# Antibody recognition of the sorting nexin-2 PX domain

The target is the PX domain of bovine sorting nexin-2, a protein involved in endosomal trafficking. Its binding site combines exposed hydrophobic groups with charged residues across helices, strands and loops. The binder is an antibody Fv, numbered sequentially along each chain. All structures and outcomes here are computed, and none is measured.

Target: FDIEIGVSDPEKVGDGMNAYMAYRVTTKTSLSMFSKSEFSVKRRFSDFLGLHSKLASKYLHVGYIVPPAPEKSIVGMTKVKVGKEDSSSTEFVEKRRAALERYLQRTVKHPTLLQDPDLRQFLESSELPR

Starting design: VH: QVQLVQSGAEVKKPGSSVKVSCKASGYTFTFYNMHWVRQAPGQGLEWMGEIIPIYGTTDYNQRFKGRVTITADESTSTAYMELSSLRSEDTAVYYCARNGEYDNLGFQIWGQGTLVTVSS VL: DIVMTQTPLSLSVTPGQPASISCRSSQSLVIGFYGSGLHWYLQKPGQSPQLLIYESSFRASGVPDRFSGSGSGTDFTLKISRVEAEDVGVYYCMQTASSTGTFGQGTKLEIK

Computed backbone of the complex, before any changes:
Amino acid sequence: FDIEIGVSDPEKVGDGMNAYMAYRVTTKTSLSMFSKSEFSVKRRFSDFLGLHSKLASKYLHVGYIVPPAPEKSIVGMTKVKVGKEDSSSTEFVEKRRAALERYLQRTVKHPTLLQDPDLRQFLESSELPR
Amino acid sequence: QVQLVQSGAEVKKPGSSVKVSCKASGYTFTFYNMHWVRQAPGQGLEWMGEIIPIYGTTDYNQRFKGRVTITADESTSTAYMELSSLRSEDTAVYYCARNGEYDNLGFQIWGQGTLVTVSS
Amino acid sequence: DIVMTQTPLSLSVTPGQPASISCRSSQSLVIGFYGSGLHWYLQKPGQSPQLLIYESSFRASGVPDRFSGSGSGTDFTLKISRVEAEDVGVYYCMQTASSTGTFGQGTKLEIK
């Protein structure tokens, strides 16, 4: 057990045009390169796309198998309209949450990607990278 | 495959109303928000508002101050934009546009546009 | 409302040469950890706008890799590494970092 990743607690942030869904990314680890053994941050879907873009730009051209980016579209969902209830949005969010979790779980199992400073910053940092 | 098809051009008198339709196909209508954007002749783009079809809730640009009403009919996968109390300055091409899922990652699909001409 | 200012308002480019368009916002467009609520569209003559770049730097599906976006905070740039005849049109930036979306005034690109 070196590192375990969970993606949980989807939460709507903002309203109108600037609304997005934030996810809690929780890391549990015994690896000494991290400052704590358990910590969490909040990330949105496009933050995962940004992480993928950084990793792909560094590693794909040298032949590493970088996990594919999480899908923007979620296929096969059935919408159910229940008054003002958000059941179809809940199904979409849960499928996306699971896909984001799989992406990170695959990524941290790659020894070279795990050592990448952008991945470590994505998992630990609350501050925006400069 | 994914398409937004809008109703045809309209000529209107000042003070009247116009209602433009936008029929969606090739995707699940209620998974995505629908936006309306207009473009006056020779001018730039102006966001008018959006609808979240599953809830029927809307957000409007304050510049239109209750003159715009956006609605949707889920059974026909059609969004509507109605602009009332028309003025000559409302002459424009009106577009519907669909965002990506949930996070507003830009307007990925646009309708063909509907010219509305307001003249006496 | 967030004011979006594009420069230049027009440019004329020899085919095969690079082009660069700047977009500046009156407020920071940072959203989340990496994101910028800033998108680029091209409107070709007689057509609807089409998405080129979303979130400052990600190319939309089907967009050639000669298009790239960069920037964060308040200053953003769209670059075309080699302009082709099909790139003619008006380029718009748009922010979605506030509850009311706004567009830049547009940059007309022509072939000389």

At the start, light-chain Phe33 and Tyr34 in CDR-L1 cover the region around target Asp47 and Phe122. Heavy-chain CDR-H3 meets target Met21, Phe92 and Val93, while both chains surround target Met17.

## Light-chain Gly32→Ser + Tyr34→Leu

This CDR-L1 mutant is predicted to bind far more weakly than the starting design. Light-chain Tyr34 originally lies against target Asp47, Gly50, Leu51, Lys54, Phe122 and Pro129. Leucine may cover that surface poorly, or serine may disturb a turn that needs glycine. The mutant cannot be placed reliably on the target, so contacts cannot settle the cause.

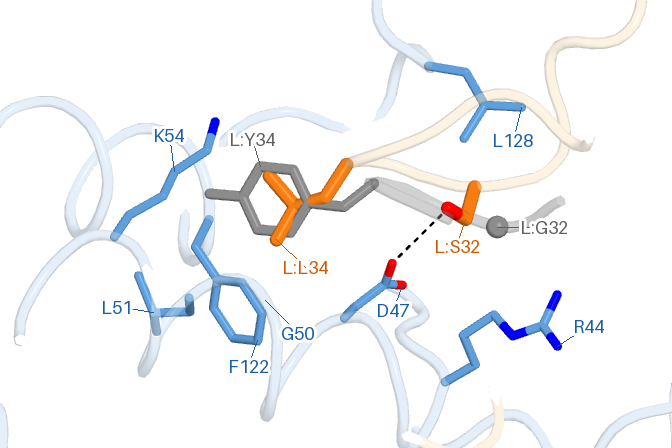
Light-chain Gly32→Ser + Tyr34→Leu, with old side chains in gray, new ones in orange and target residues, including Asp47 and Phe122, in blue. Only one of the repeated predictions is pictured each time, with dashes for its possible hydrogen bonds; the text goes by what most predictions agree on, which may be fewer bonds.

## Heavy-chain Tyr102→Phe + light-chain Val30→Arg + Gly35→Ser

Predicted affinity probably decreases, and the starting design stays. In CDR-L1, Ser35 adds hydrogen bonds to target Ser46 and Asp47, and Arg30 keeps valine's contact with target Leu128. Heavy-chain Phe102 retains tyrosine's hydrophobic partners. However, heavy-chain Asp103 loses its hydrogen bond to target Met21 and heavy-chain Leu105 leaves target Phe45, which may offset the gains.

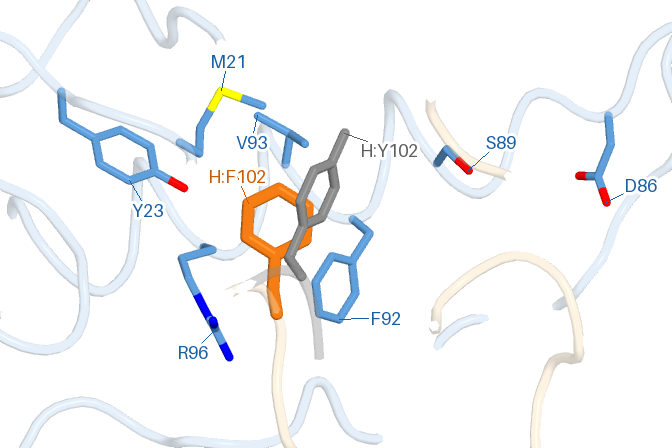
Heavy-chain Tyr102→Phe beside target Met21, Phe92 and Val93.

## Light-chain Ile31→Thr + Tyr34→Phe + Thr96→Ser

These edits are predicted to stabilize the complex and are carried forward. Light-chain Thr31 exchanges packing against target Arg44 for a hydrogen bond from its own backbone. Light-chain Phe34 still covers target Gly50, Leu51, Lys54 and Phe122, suggesting that the ring suffices without its hydroxyl. In CDR-L3, Ser96 preserves the contact with target Met17. No single edit can be credited.

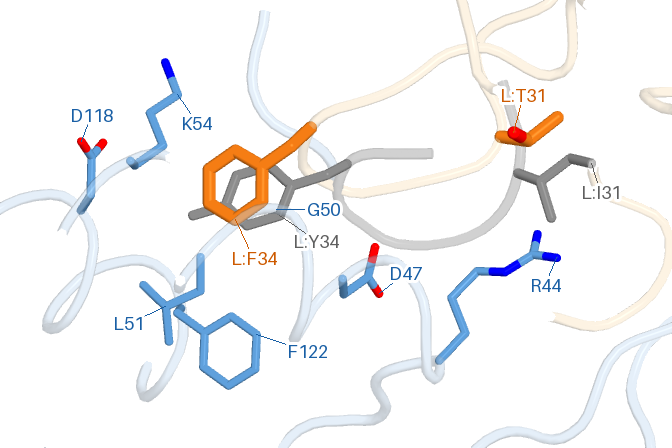
Light-chain Ile31→Thr + Tyr34→Phe with target Arg44, Leu51 and Phe122.

## Heavy-chain Pro53→Leu + Tyr102→Phe + light-chain Val30→Arg + Gly35→Ser

The mutant is predicted to bind more tightly and becomes the best design so far. Whereas heavy-chain Tyr102 has come to rest on target Phe45 and Leu49, Phe102 sits against target Met21, Ser89, Phe92 and Val93, a largely nonpolar patch, and pairs its backbone with that of Met21. Light-chain Ser35 hydrogen-bonds to target Ser46 and Asp47, where glycine makes no lasting contact, and light-chain Arg30 reaches target Pro129.

Three of these edits are probably deleterious as a group in the starting design. The difference may lie in the revised light chain or in an indirect effect of CDR-H2 Leu53, which has no consistent target partner.

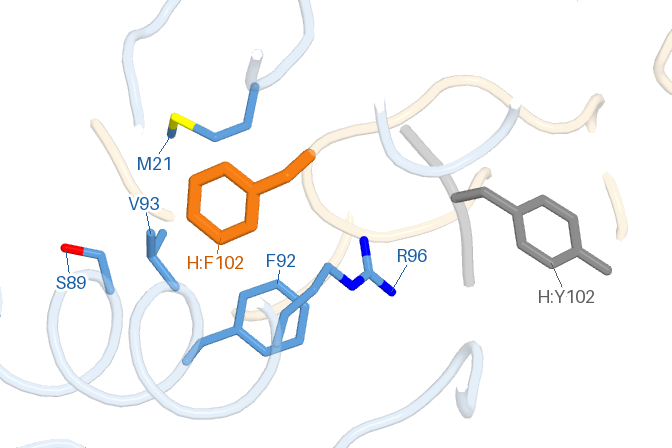
Heavy-chain Tyr102→Phe near target Met21 and Phe92, with the old binder laid onto the new pose.

## Light-chain Gly32→Tyr + Glu55→Thr + Phe58→Leu

This combination is expected to be a weaker binder and is set aside. Light-chain Tyr32 gains packing against target Arg44 and Ser46, but its neighbors Thr31 and Phe34 each lose a hydrogen bond. In CDR-L2, the smaller Thr55 and Leu58 only graze target Ser46, Leu49 and Ser53, where their predecessors pack. The new ring apparently does not repay these losses.

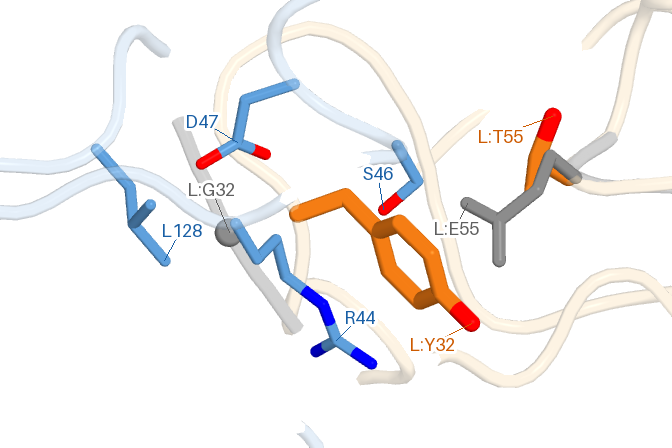
Light-chain Gly32→Tyr + Glu55→Thr near target Arg44 and Ser46.

## Heavy-chain Glu101→Pro + Phe102→Tyr + light-chain Thr31→Ile + Ser96→Thr

Together these edits are predicted to be neutral, and they are not kept. Heavy-chain Pro101 still touches target Phe92, and light-chain Thr96 still touches target Met17. Heavy-chain positions 101 and 102 lose backbone hydrogen bonds, while light-chain Ile31 trades one hydrogen bond to target Arg44 for packing. New CDR-H2 contacts with target Gly16 and Met17 may compensate.

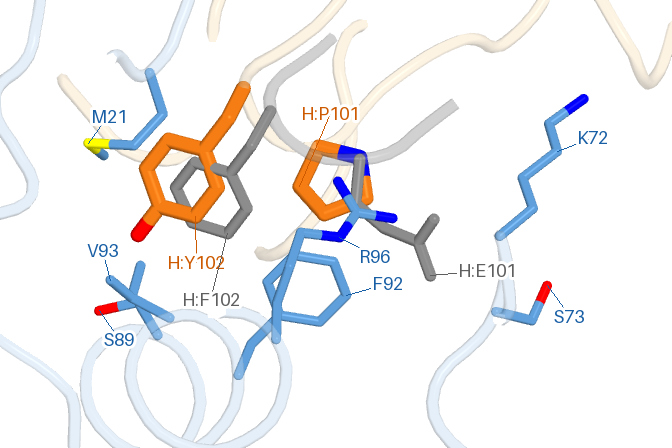
Heavy-chain Glu101→Pro + Phe102→Tyr with target Met21, Phe92 and Arg96.

## Heavy-chain Glu101→Leu

Predicted affinity increases slightly, and the edit is retained. This CDR-H3 position packs against target Phe92 with either residue, although its backbone hydrogen bond to target Arg96 disappears. Leucine plausibly suits the aromatic surface better than a carboxylate, which is costly to strip of water. Elsewhere, heavy-chain Ile54 gains contact with target Ser88, and light-chain Tyr54 with target Lys72.

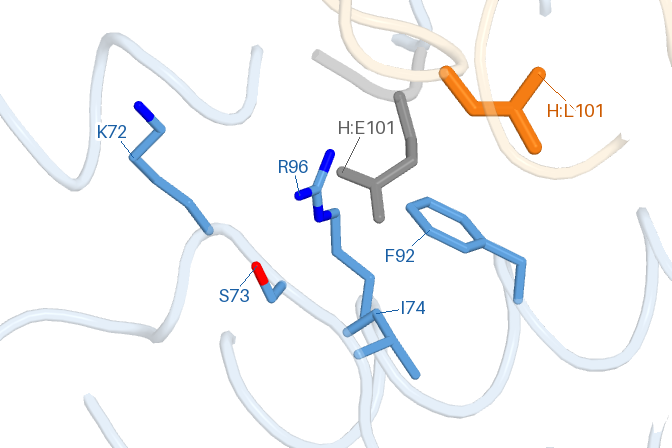
Heavy-chain Glu101→Leu beside target Phe92 and Arg96.

## Heavy-chain Leu105→Gln + light-chain Ser35→Val

Predicted affinity is essentially unchanged, so the best design so far stands. Heavy-chain Gln105 keeps leucine's contact with target Lys72 but loses target Phe45. Light-chain Val35 rests on target Ser46 without serine's hydrogen bonds. Fresh CDR-H1 contacts with target Ser73, Lys79 and Phe92 may balance the losses.

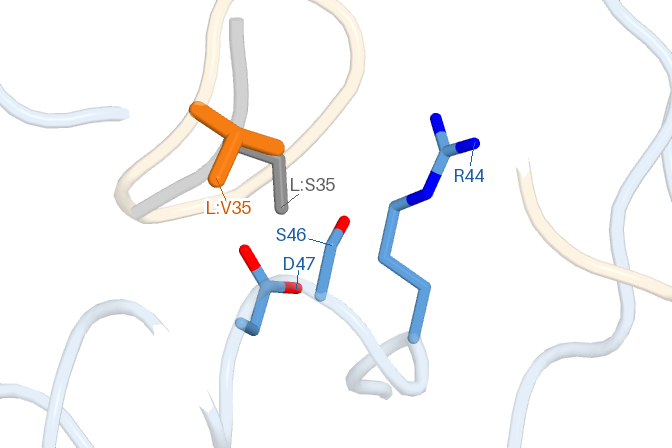
Light-chain Ser35→Val beside target Ser46 and Asp47.

## Heavy-chain Asp59→Gln + light-chain Ala97→Tyr

The pair is predicted to be slightly deleterious and is dropped. In CDR-H2, Gln59 replaces packing on target Gly16 with a hydrogen bond to the backbone of target Asp15. In CDR-L3, Tyr97 merely keeps alanine's backbone hydrogen bond to target Asn18. The cost may arise elsewhere, as heavy-chain Ile54 and Leu101 lose their packing on the target helix bearing Ser89 and Phe92.

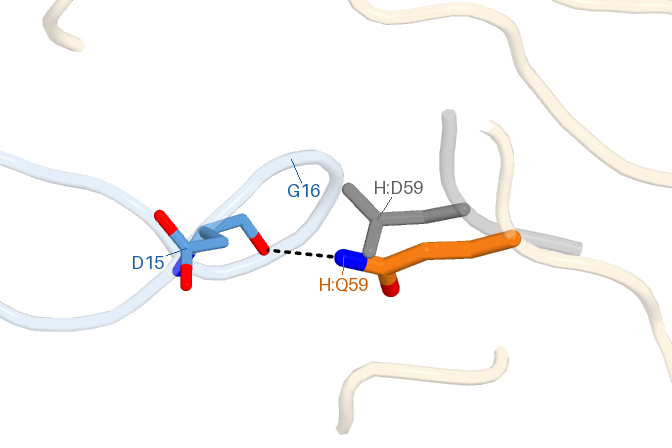
Heavy-chain Asp59→Gln with target Asp15 and Gly16.

## Light-chain Ser35→Asn

The edit is predicted to destabilize the complex slightly, and serine stays. Its network with target Ser46 and Asp47 gives way to a hydrogen bond from asparagine to the Ser46 backbone. Light-chain Phe34 also loses its backbone bond to target Asp47. Since valine is tolerated here alongside another edit, compact size may matter as well as hydrogen bonding.

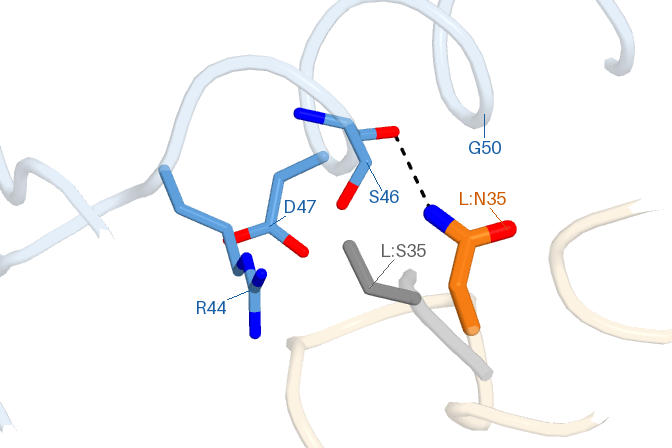
Light-chain Ser35→Asn near target Ser46 and Asp47.

## Heavy-chain Asp103→Ser + light-chain Ser96→Trp

Predicted affinity decreases sharply, and neither edit is kept. Heavy-chain position 103 gives up a salt bridge with target Arg44 for a hydrogen bond to target Arg96. Light-chain Trp96 still contacts target Met17, but heavy-chain Phe102 loses its backbone pairing with target Met21. The lost charge, crowding by tryptophan, or both could be responsible.

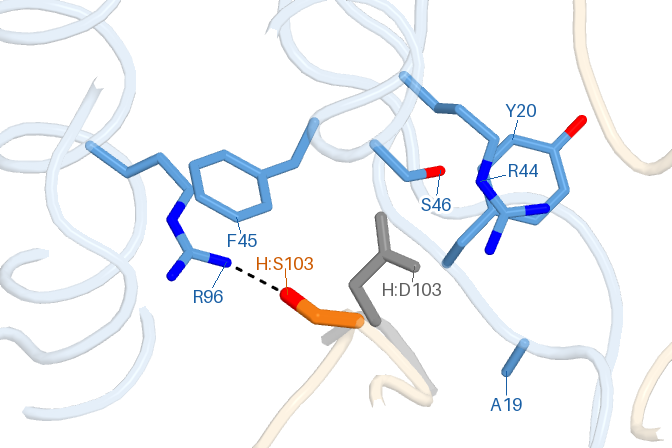
Heavy-chain Asp103→Ser with target Arg44 and Arg96.

## Heavy-chain Phe107→Met + light-chain Gly32→Arg + Glu55→Asn + Ser98→His

This mutant is expected to be a much weaker binder and is discarded. Light-chain Arg32 gains a salt bridge with target Glu127, but the other positions loosen. Heavy-chain Met107 lacks phenylalanine's hold on target Met17, light-chain His98 loses backbone pairing with target Asn18, and light-chain Asn55 only brushes target Ser46. A new charge pair seems a poor substitute for that close fit.

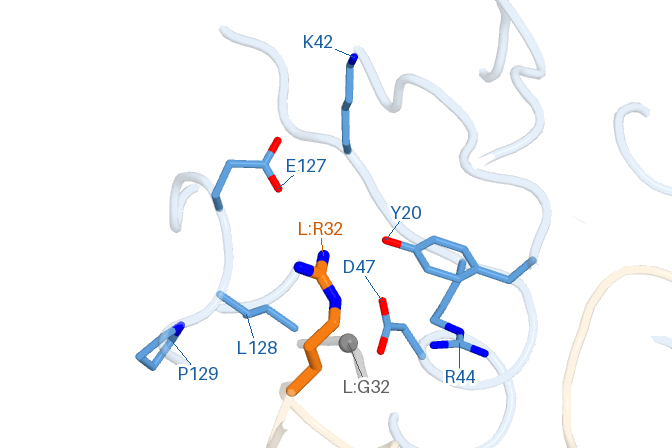
Light-chain Gly32→Arg near target Glu127 and Leu128.

## Light-chain Arg30→Val + Ser98→Pro + Ser99→Gly

The mutant is predicted to bind more weakly and is not adopted. In CDR-L3, Ser98 and Ser99 pair backbone to backbone with target Asn18 and Met17, and both bonds vanish. Proline has no amide hydrogen and glycine adds flexibility, so either could upset this arrangement. Light-chain Val30 still touches target Leu128 but lacks arginine's hydrogen bond to target Pro129.

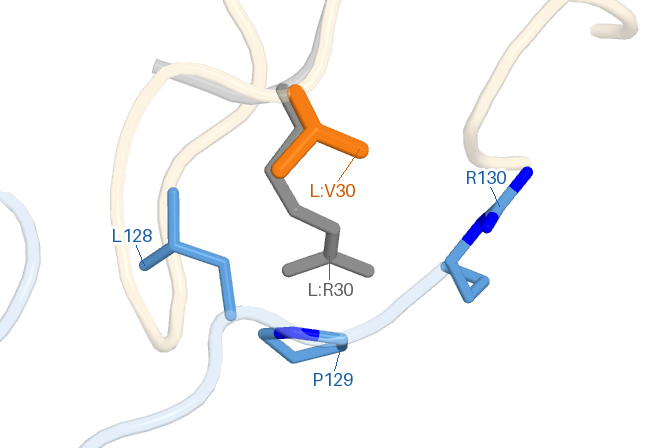
Light-chain Arg30→Val beside target Leu128 and Pro129.

## Heavy-chain Gln108→Asp + light-chain Ser56→Ala

These edits are predicted to be slightly beneficial and are kept. In CDR-H3, Gln108 only skims target Lys72, and neither Asp108 nor CDR-L2 position 56 contacts the target consistently. The effect is presumably indirect: heavy-chain Asp103 gains hydrogen bonds to target Ser46, and the backbone of heavy-chain Leu101 bonds to target Arg96.

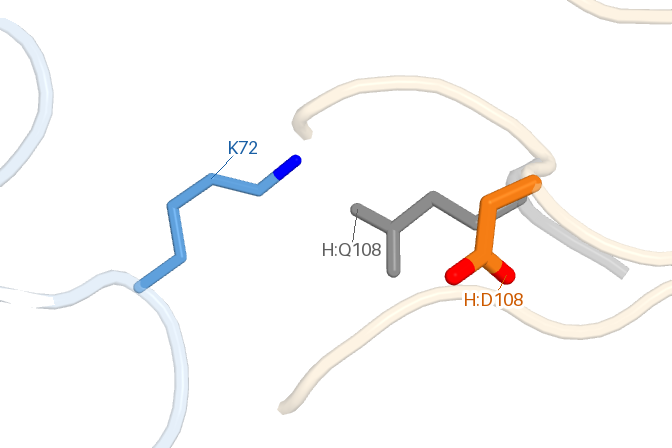
Heavy-chain Gln108→Asp with target Lys72.

## The accumulated edits

This last mutant is the best overall and is predicted to bind far more tightly than the start, with a confidently modelled interface. It carries heavy-chain Pro53→Leu + Glu101→Leu + Tyr102→Phe + Gln108→Asp and light-chain Val30→Arg + Ile31→Thr + Tyr34→Phe + Gly35→Ser + Ser56→Ala + Thr96→Ser.

Final design: VH: QVQLVQSGAEVKKPGSSVKVSCKASGYTFTFYNMHWVRQAPGQGLEWMGEIILIYGTTDYNQRFKGRVTITADESTSTAYMELSSLRSEDTAVYYCARNGLFDNLGFDIWGQGTLVTVSS VL: DIVMTQTPLSLSVTPGQPASISCRSSQSLRTGFFSSGLHWYLQKPGQSPQLLIYEASFRASGVPDRFSGSGSGTDFTLKISRVEAEDVGVYYCMQSASSTGTFGQGTKLEIK

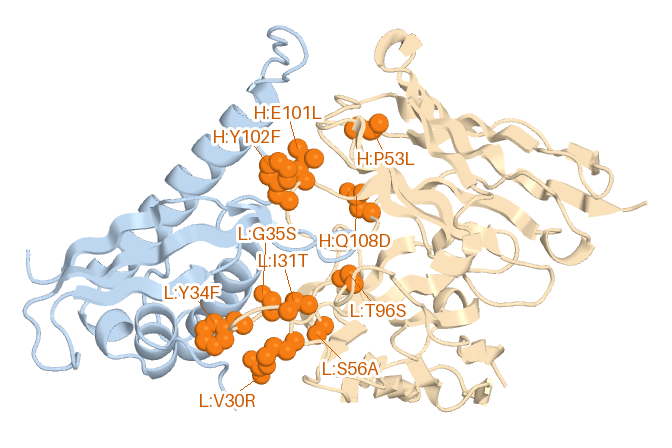
The final complex, with the target pale blue, the binder pale orange and side chains that differ from the start as orange spheres.

## What the target wants

In CDR-H3, the predictions favor hydrophobic Leu101 and Phe102 against the target Phe92 patch, with acidic Asp103 facing target Arg44. In CDR-L1, they favor aromatic rings at 33 and 34 near target Phe122, and a compact residue at 35, preferably serine, beside target Ser46 and Asp47. Around target Met17 and Asn18, they favor heavy-chain Phe107, a small light-chain residue at 96, and the backbone pairing of light-chain Ser98 and Ser99.

The predictions disfavor mutants that replace light-chain Gly32, shrink light-chain Glu55 and Phe58, remove the charge of heavy-chain Asp103, or disturb the enclosure of target Met17. Only heavy-chain Glu101→Leu and light-chain Ser35→Asn are tested alone, so the other preferences are inferred from combined edits and modelled contacts.